# Fitting a minibinder to a MarR family regulator

How do you cover a protein surface where oily and charged side chains sit side by side? Hydrophobic groups favor burial, but burying a neighboring charge strips away its water, a cost that needs repaying. That is the problem posed by a mostly helical site on a DNA-binding MarR family transcriptional regulator from Weissella soli.

The target sequence: MVTLFEEWLRFSREQRRIEKELDTCLRAEVCDGGLTYQEFLILSYLATCPDKIANQQAMESYVGLTQSALSRAINKMRAKSCGVIEKIDNPEDKRSHFIRLTAKGSVIQAKALTVVNRVLDENFKTHLEEK

The starting minibinder, 94 residues long: SIFRWGAQMAGISRSAARSMQASAFDSEAAISLYAGYLRFRRKFYRLARRLAEALGRPEELEAFERSYDEVREEFARRLGITPEELERRARRRR

Modelled complex:
């Protein structure tokens, strides 16, 4: 019987390997300076939100970034040439940071999603068939 | 963590379902995408359950199950079929 710790280690290595492959493919195949897996996660989170708007702080747990790391990632994405996301000011609460997926961001997210789905499908199909 | 990764995979799957709702929507492709999400769950669900139990964190497993329900509901809605019919069609794809 495989111990829980051994199963967790196997999972952890597999997750890191797949995420690295995702990052590599996104950088190579999504145009205009490429996209990291973390940036894709941000776009995908927003794509599922009502009106494609979310509080930046709400994304931290999903993306797996600290507040400062997420802030830097958001600022980098906002500075990129195509403006895939935009910041929305809330005059009622200046501490709140709302981010919206733009129309151009939606197009790029859709292209990236094709790459991501291909990579995930290949990885999960192979492992399931070997059982 | 497996729970965060599970949430990410569910989010990605729901986003894919929404993207495929365009006028060129292909029900065969949608069933295939959903089947891919089920393969992910089958591979890692037992570990998620064991970890939630061992760590005393039932709320993490509840979130994992809720994510699955949300993905199933999204695909079923996009396809215009019941969740039960979606499951049946996705399982035939092996």

The binder meets the target through its first two helices. Each mutant is built on the best design so far, called the baseline, and compared with it. All structures and outcomes here come from computation, with nothing measured by experiment.

## 1. S1→A

The binder's S1 sits in a loop just before helix 1, grazing the target's F11 and Q15. Alanine removes its hydroxyl. The mutant comes out far behind in the prediction and is dropped. A1 grazes the same residues, so the contacts do not explain the loss.

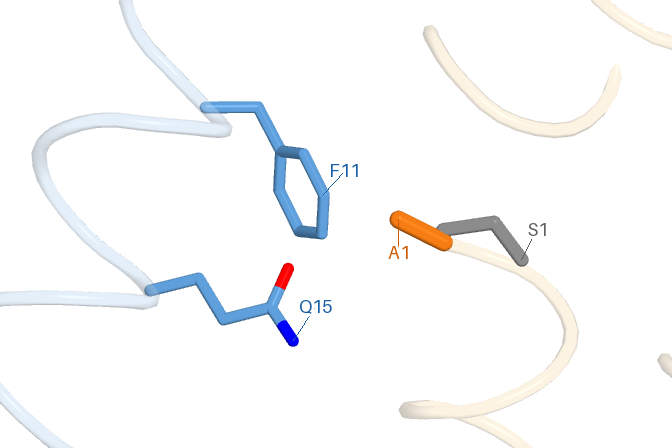
S1→A beside the target's F11 and Q15, with the old side chain in gray, the new one in orange and target residues in blue. These views use one predicted model apiece and draw its polar contacts as dashes; the text follows the consensus of the predictions, so the two can differ.

## 2. I12→V

In binder helix 1, I12 rests against the target's F40 and V116. Valine is similarly branched but one carbon smaller. The prediction puts this mutant far behind, and I12 stays. No reliable bound arrangement emerges, so it is only an inference that this hydrophobic patch needs isoleucine's extra reach.

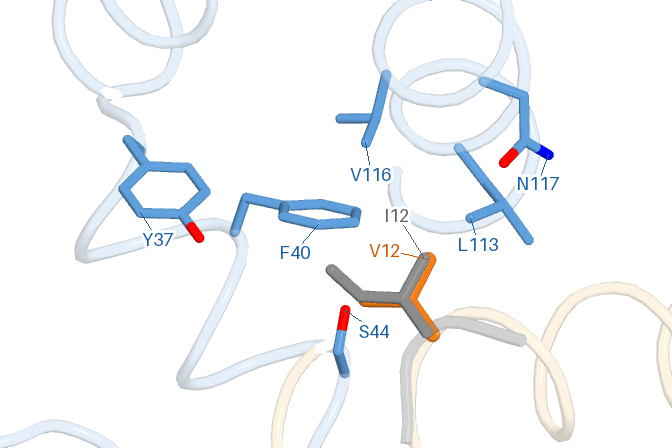
I12→V among the target's Y37, F40, S44, L113, V116 and N117.

## 3. Y37→R

The binder's Y37, in helix 2, has no lasting contact with the target. Arginine replaces its ring with a long, positively charged chain. This mutant comes out ahead in the prediction and becomes the baseline.

R37 forms a salt bridge with the target's D121, hydrogen-bonds to N117 and lies against L120 and F124. Arginine probably suits this mixed patch because its hydrocarbon stem can cover oily groups while its tip serves polar ones. Helix 1 adjusts too: binder S15 trades its hydrogen bond to target Q109 for contact with L113, while binder A16 and R18 let go of target L113 and T48, respectively.

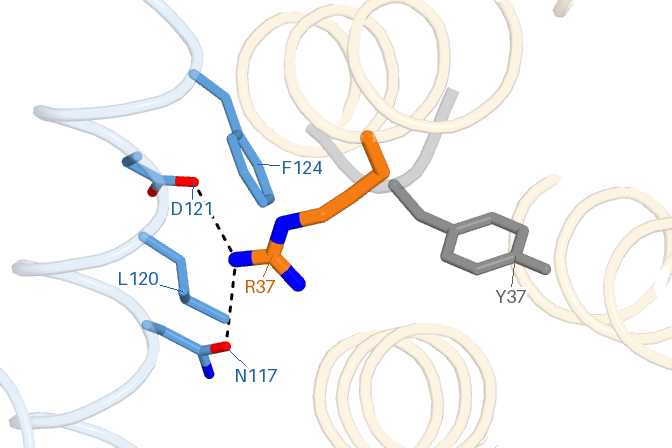
Y37→R with the target's N117, L120, D121 and F124.

## 4. R37→N

Asparagine puts a short, neutral amide where the binder's R37 reaches the target's N117, L120, D121 and F124. It falls far behind in the prediction, so arginine remains. N37 makes no persistent contact, and binder Q8 loses its hydrogen bond to the target's own Y37. Polarity without length or positive charge seems insufficient.

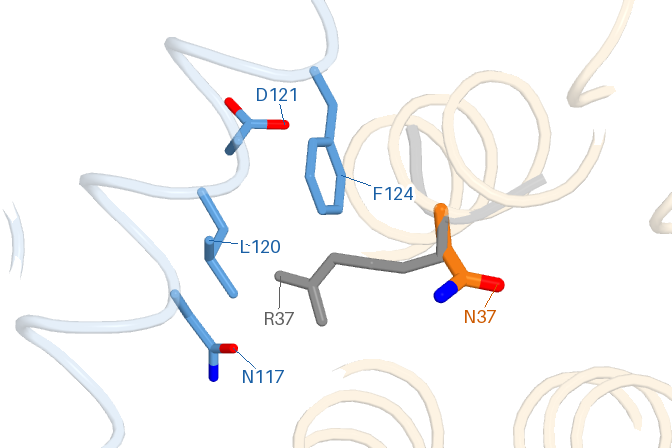
R37→N with the target's N117, L120, D121 and F124.

## 5. R37→D

Aspartate shortens the same binder side chain and reverses the charge that pairs with target D121. The predicted result is far behind the baseline, which stands. D37 finds no stable partner, and the bond from binder Q8 to target Y37 again disappears. Repulsion from D121 may contribute, but neutral asparagine also fares badly, so losing arginine's contacts is the simpler explanation.

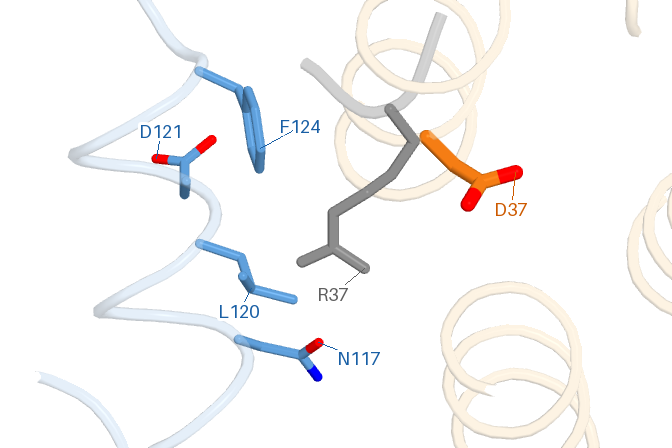
R37→D with the target's N117, L120, D121 and F124.

## 6. K43→I

K43, in binder helix 2, leans on the target's L128. Isoleucine offers a shorter, branched hydrocarbon instead. It comes out behind in the prediction, and lysine is kept. I43 does not hold on to the target, suggesting that lysine's reach or polar tip matters more here than added hydrophobicity.

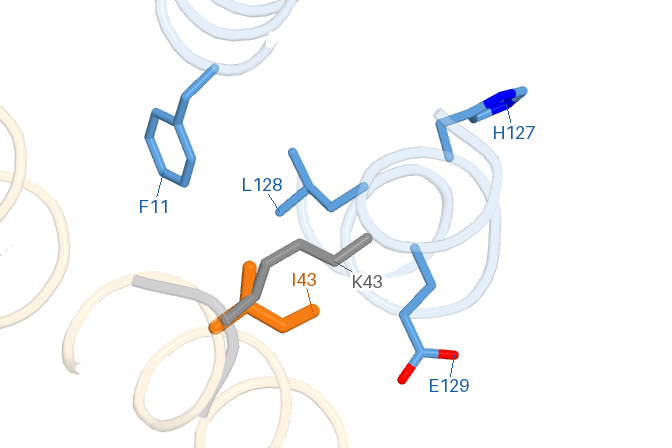
K43→I near the target's F11, H127, L128 and E129.

## 7. F44→Y

The binder's F44, also in helix 2, sits against target F11. Tyrosine adds a hydroxyl to the ring. The prediction places this mutant ahead, and Y44 joins R37 in the baseline.

The ring still meets F11, and Y44 now hydrogen-bonds to target E14. Binder K43 also gains a salt bridge with E14, and binder R50 a hydrogen bond to the backbone of target V2. The likely benefit is polar pairing at the edge of an aromatic contact that stays intact.

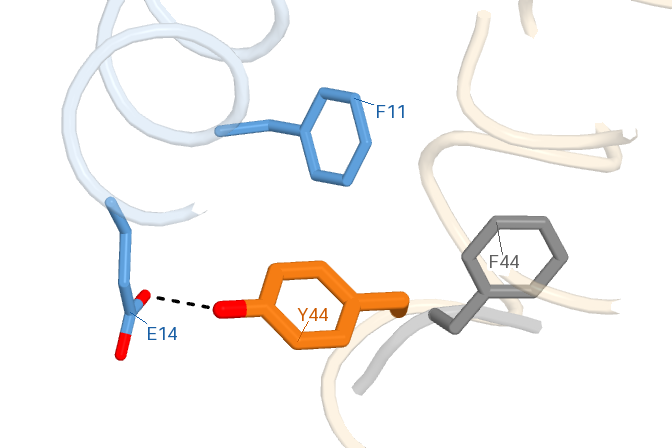
F44→Y beside the target's F11 and E14.

## 8. L47→A

Further along helix 2, binder L47 nestles against the target's E7, W8 and F11. Alanine cuts it back to a methyl group. This leaves the design far behind in the prediction, so leucine stays. A47 keeps the contact and a backbone hydrogen bond with E7 but reaches neither aromatic ring, and binder L51 loses target L4. Leucine's bulk probably fills space that alanine leaves open.

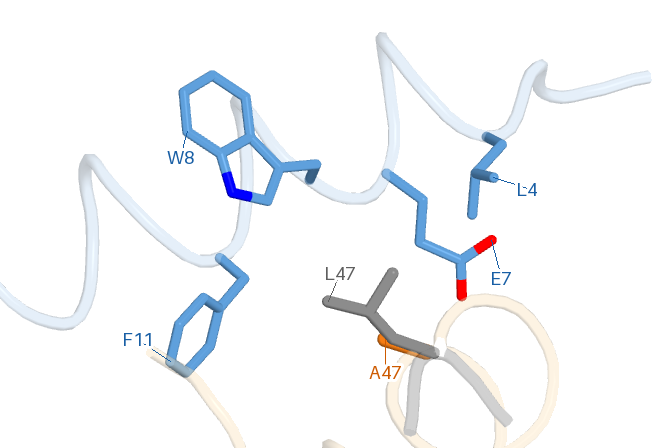
L47→A with the target's L4, E7, W8 and F11.

## 9. I2→V, W5→F and G36→L

In binder helix 1, I2 touches target F11, and W5 covers F11, Q15 and I18. In helix 2, G36 only brushes target F124. The substitutions shrink the first two residues and enlarge the third. Together they come out about level in the prediction, and the baseline is unchanged.

V2 keeps target F11, F5 meets F11, Q15 and E19, and L36 lies across L120, D121 and F124. Elsewhere, helix 1 regains target Q109 and T48, but binder I12 loses target L120 and binder R37 loses its salt bridge. Gains and losses may cancel, though the individual effects cannot be separated.

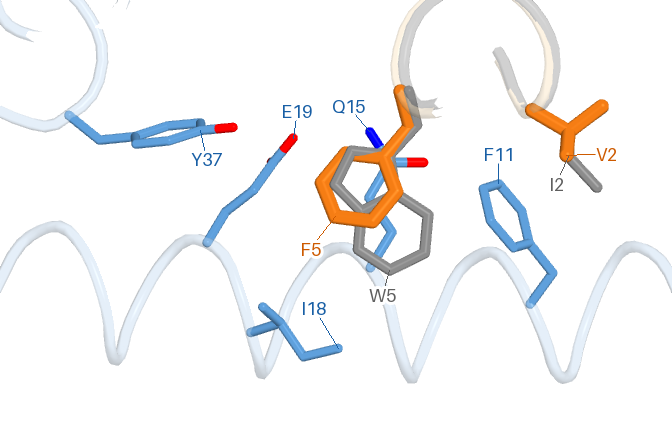
W5→F and I2→V near the target's F11, Q15, I18, E19 and Y37.

## 10. R37→Q

The binder's R37 currently engages the target's N117, L120 and D121. Glutamine is longer than asparagine but likewise uncharged. It lands far behind in the prediction and is discarded. Q37 merely skims N117, while binder Q8, I12 and S15 lose contacts with target Y37, L120 and L113, respectively. The variants at this position together suggest a need for arginine's combination of length and charge.

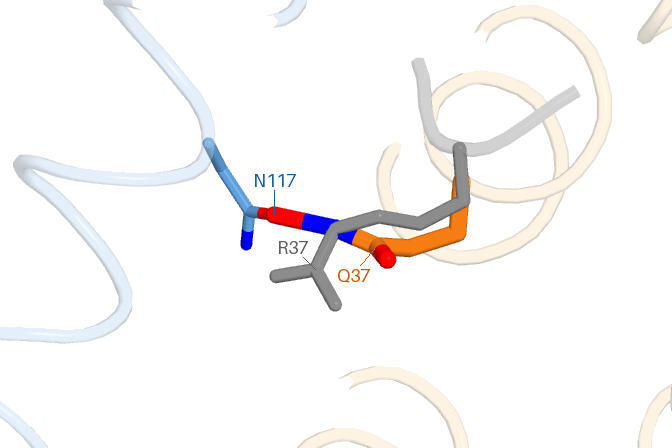
R37→Q beside target N117, with the old binder overlaid on the new pose.

## 11. K43→M

In this baseline, binder K43 forms a salt bridge with target E14 and both touches and hydrogen-bonds to H127. Methionine keeps a long, flexible chain without the charge. The mutant finishes far behind in the prediction, and K43 remains. M43 has no consistent contact, and binder Y44 loses its bond to E14. With isoleucine also behind, the charged tip looks important.

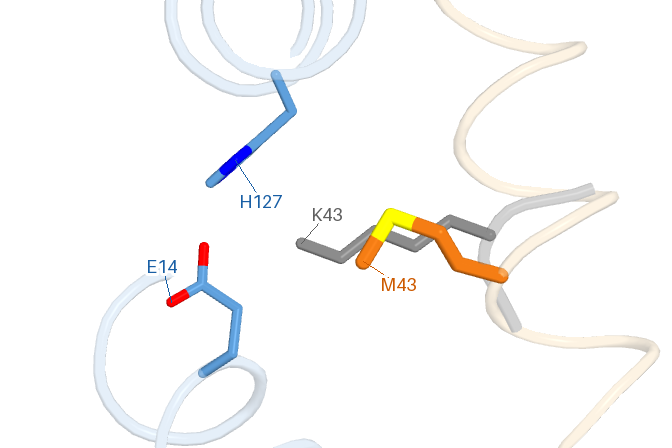
K43→M with the target's E14 and H127.

## 12. W5→F, S15→L and G36→L

The binder's W5 covers target F11, Q15 and I18, its S15 in helix 1 touches L113, and its G36 skims F124. With phenylalanine at the first position and leucine at the others, the design comes out ahead in the prediction. All three substitutions enter the baseline.

F5 lies against target F11, Q15, I18 and E19, L15 spans S44, T48 and L113, and L36 meets D121, F124 and K125. Binder F40 picks up target F11, while binder R50 loses its bond to target V2. Broader packing, this time with R37's salt bridge preserved, plausibly explains the gain. Compared with mutant 9, this design both adds L15 and retains I2, so no single substitution earns the credit.

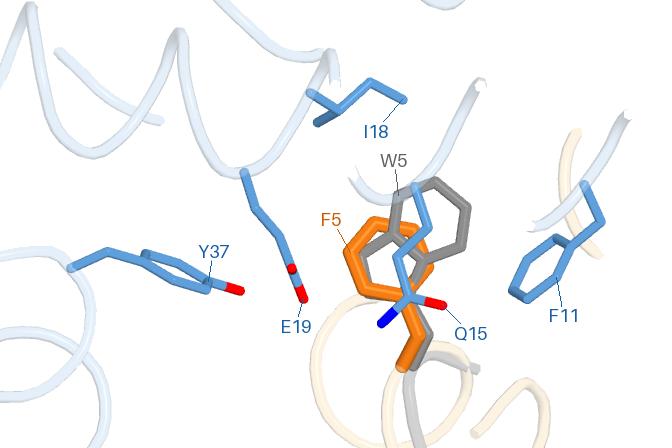
W5→F among the target's F11, Q15, I18, E19 and Y37.

## 13. F5→E

Glutamate puts a negative charge where the binder's F5 ring covers target F11, Q15, I18 and E19. The prediction leaves it far behind, and F5 is retained. There is no dependable model of the complex, but an acid would plausibly sit poorly beside hydrophobic groups and the like charge of E19.

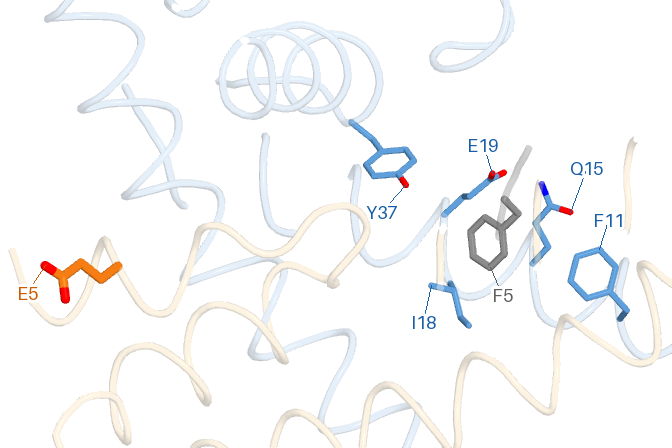
F5→E overlaid on the earlier design's pose, with the target's F11, Q15, I18, E19 and Y37.

## 14. F5→L

Leucine keeps binder position 5 hydrophobic but removes the ring that rests on target F11 and its neighbors. This mutant also comes out far behind in the prediction, with no trustworthy placement on the target, so F5 stays. Charge alone therefore cannot explain both losses. Since tryptophan and phenylalanine are both accommodated, a broad aromatic face is the likely requirement.

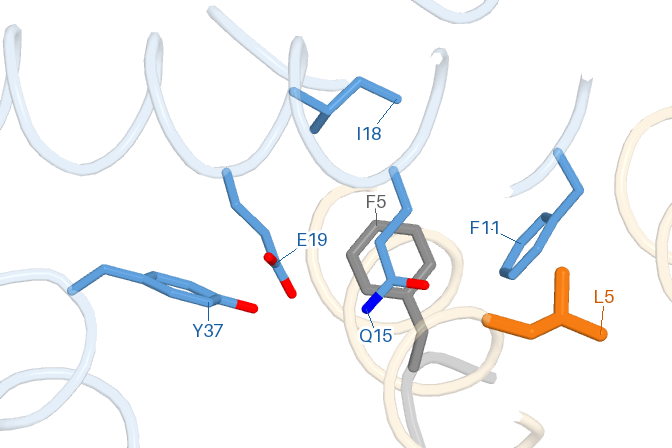
F5→L overlaid on the earlier design's pose, with the target's F11, Q15, I18, E19 and Y37.

## 15. Q8→I, L36→K and R39→K

Binder Q8, in helix 1, hydrogen-bonds to target Y37 and the Y62 backbone while touching L41 and Y62. In helix 2, binder L36 meets target D121, F124 and K125, and binder R39 bonds to the F124 backbone and touches L128 and E129. The triple mutant falls far behind in the prediction, and none of it is kept.

I8 preserves the packing but cannot make glutamine's hydrogen bonds. K36 touches target D121 and pairs with E129, while K39 touches F124, bonds to the K125 backbone and pairs with E130. Binder R4 loses its bond to target S61, and binder F5 loses I18. The new salt bridges apparently cannot offset the losses, though the blame cannot be assigned to one substitution.

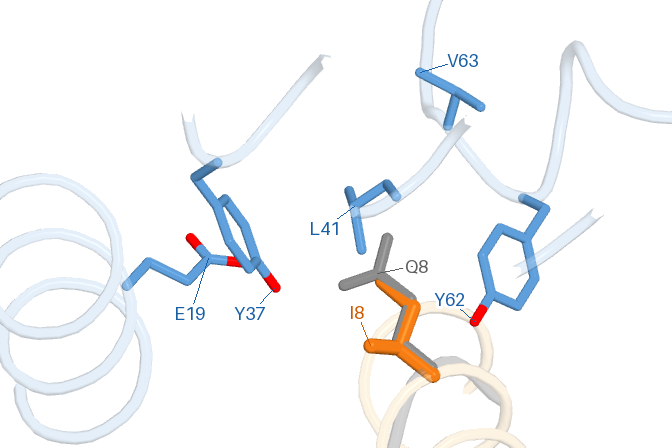
Q8→I near the target's E19, Y37, L41, Y62 and V63.

## 16. R50→L

R50, in binder helix 2, rests against target L4. Leucine offers that neighbor a purely hydrophobic partner. The design ends up far behind in the prediction, so R50 stays. No convincing complex is available to explain why. Arginine pairs with target E7 in the starting design, so its charge may still be useful nearby.

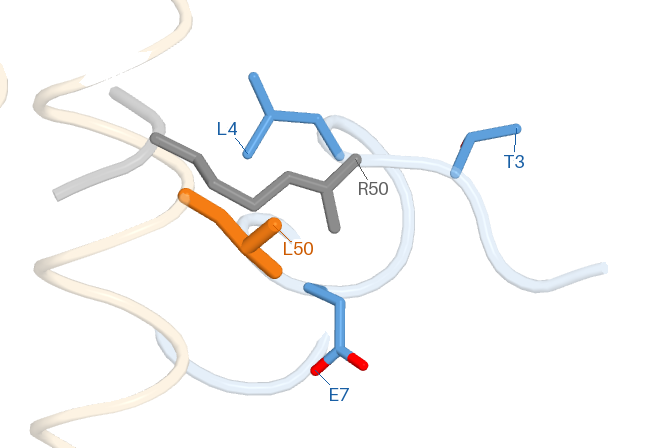
R50→L beside the target's T3, L4 and E7.

## 17. R94→I

R94, in the loop at the binder's C-terminus, has no regular contact with the target. Replacing it with isoleucine puts the mutant behind in the prediction, and the baseline holds. I94 is equally unengaged. Binder F5 loses target I18 and binder Y44 loses its bond to target E14, but local contacts offer no reason for those changes.

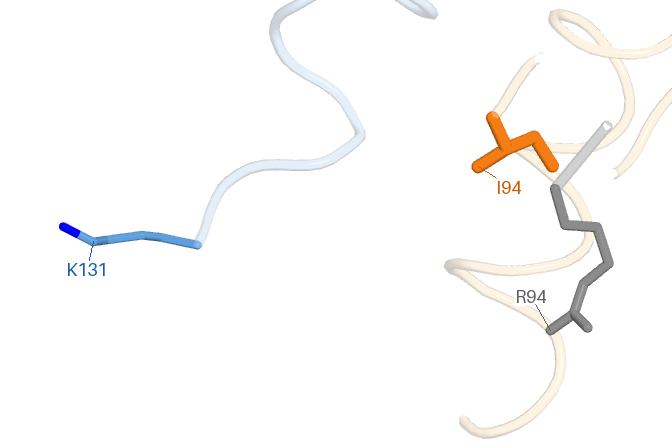
R94→I with the target's K131.

## The resulting design

The best design is mutant 12, which carries W5→F, S15→L, G36→L, Y37→R and F44→Y. It comes out far ahead of the start in the prediction, with a confidently modelled interface.

Its sequence: SIFRFGAQMAGISRLAARSMQASAFDSEAAISLYALRLRFRRKYYRLARRLAEALGRPEELEAFERSYDEVREEFARRLGITPEELERRARRRR

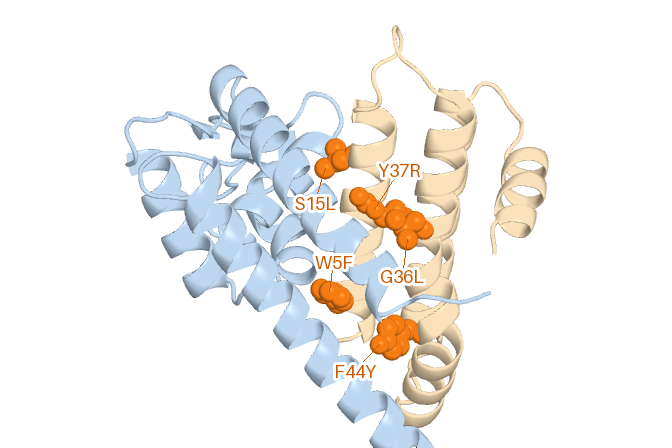
The whole final complex, with the target in pale blue, the binder in pale orange and side chains that differ from the start as orange spheres.

## What this target wants

On binder helix 1, the predictions favor an aromatic ring at position 5 against target F11 and I18, and isoleucine at 12 against target F40 and V116. On helix 2, they favor leucine at 47 over target W8 and F11. Leucines at binder positions 15 and 36 and a hydrogen-bonding glutamine at 8 also belong to the favored design, though their evidence comes only from combined substitutions.

Around that packing, the predictions favor binder side chains with a hydrocarbon body and a polar tip: arginine at 37 for target N117 and D121, tyrosine at 44 for target F11 and E14, lysine at 43 near target H127, and arginine at 50 beside target L4.

They disfavor trimming binder positions 12 and 47, removing the ring at 5, placing shorter neutral or acidic residues at 37, and making 43 or 50 purely hydrophobic. The preferred binder covers the target's oily patches while offering partners to the polar groups beside them.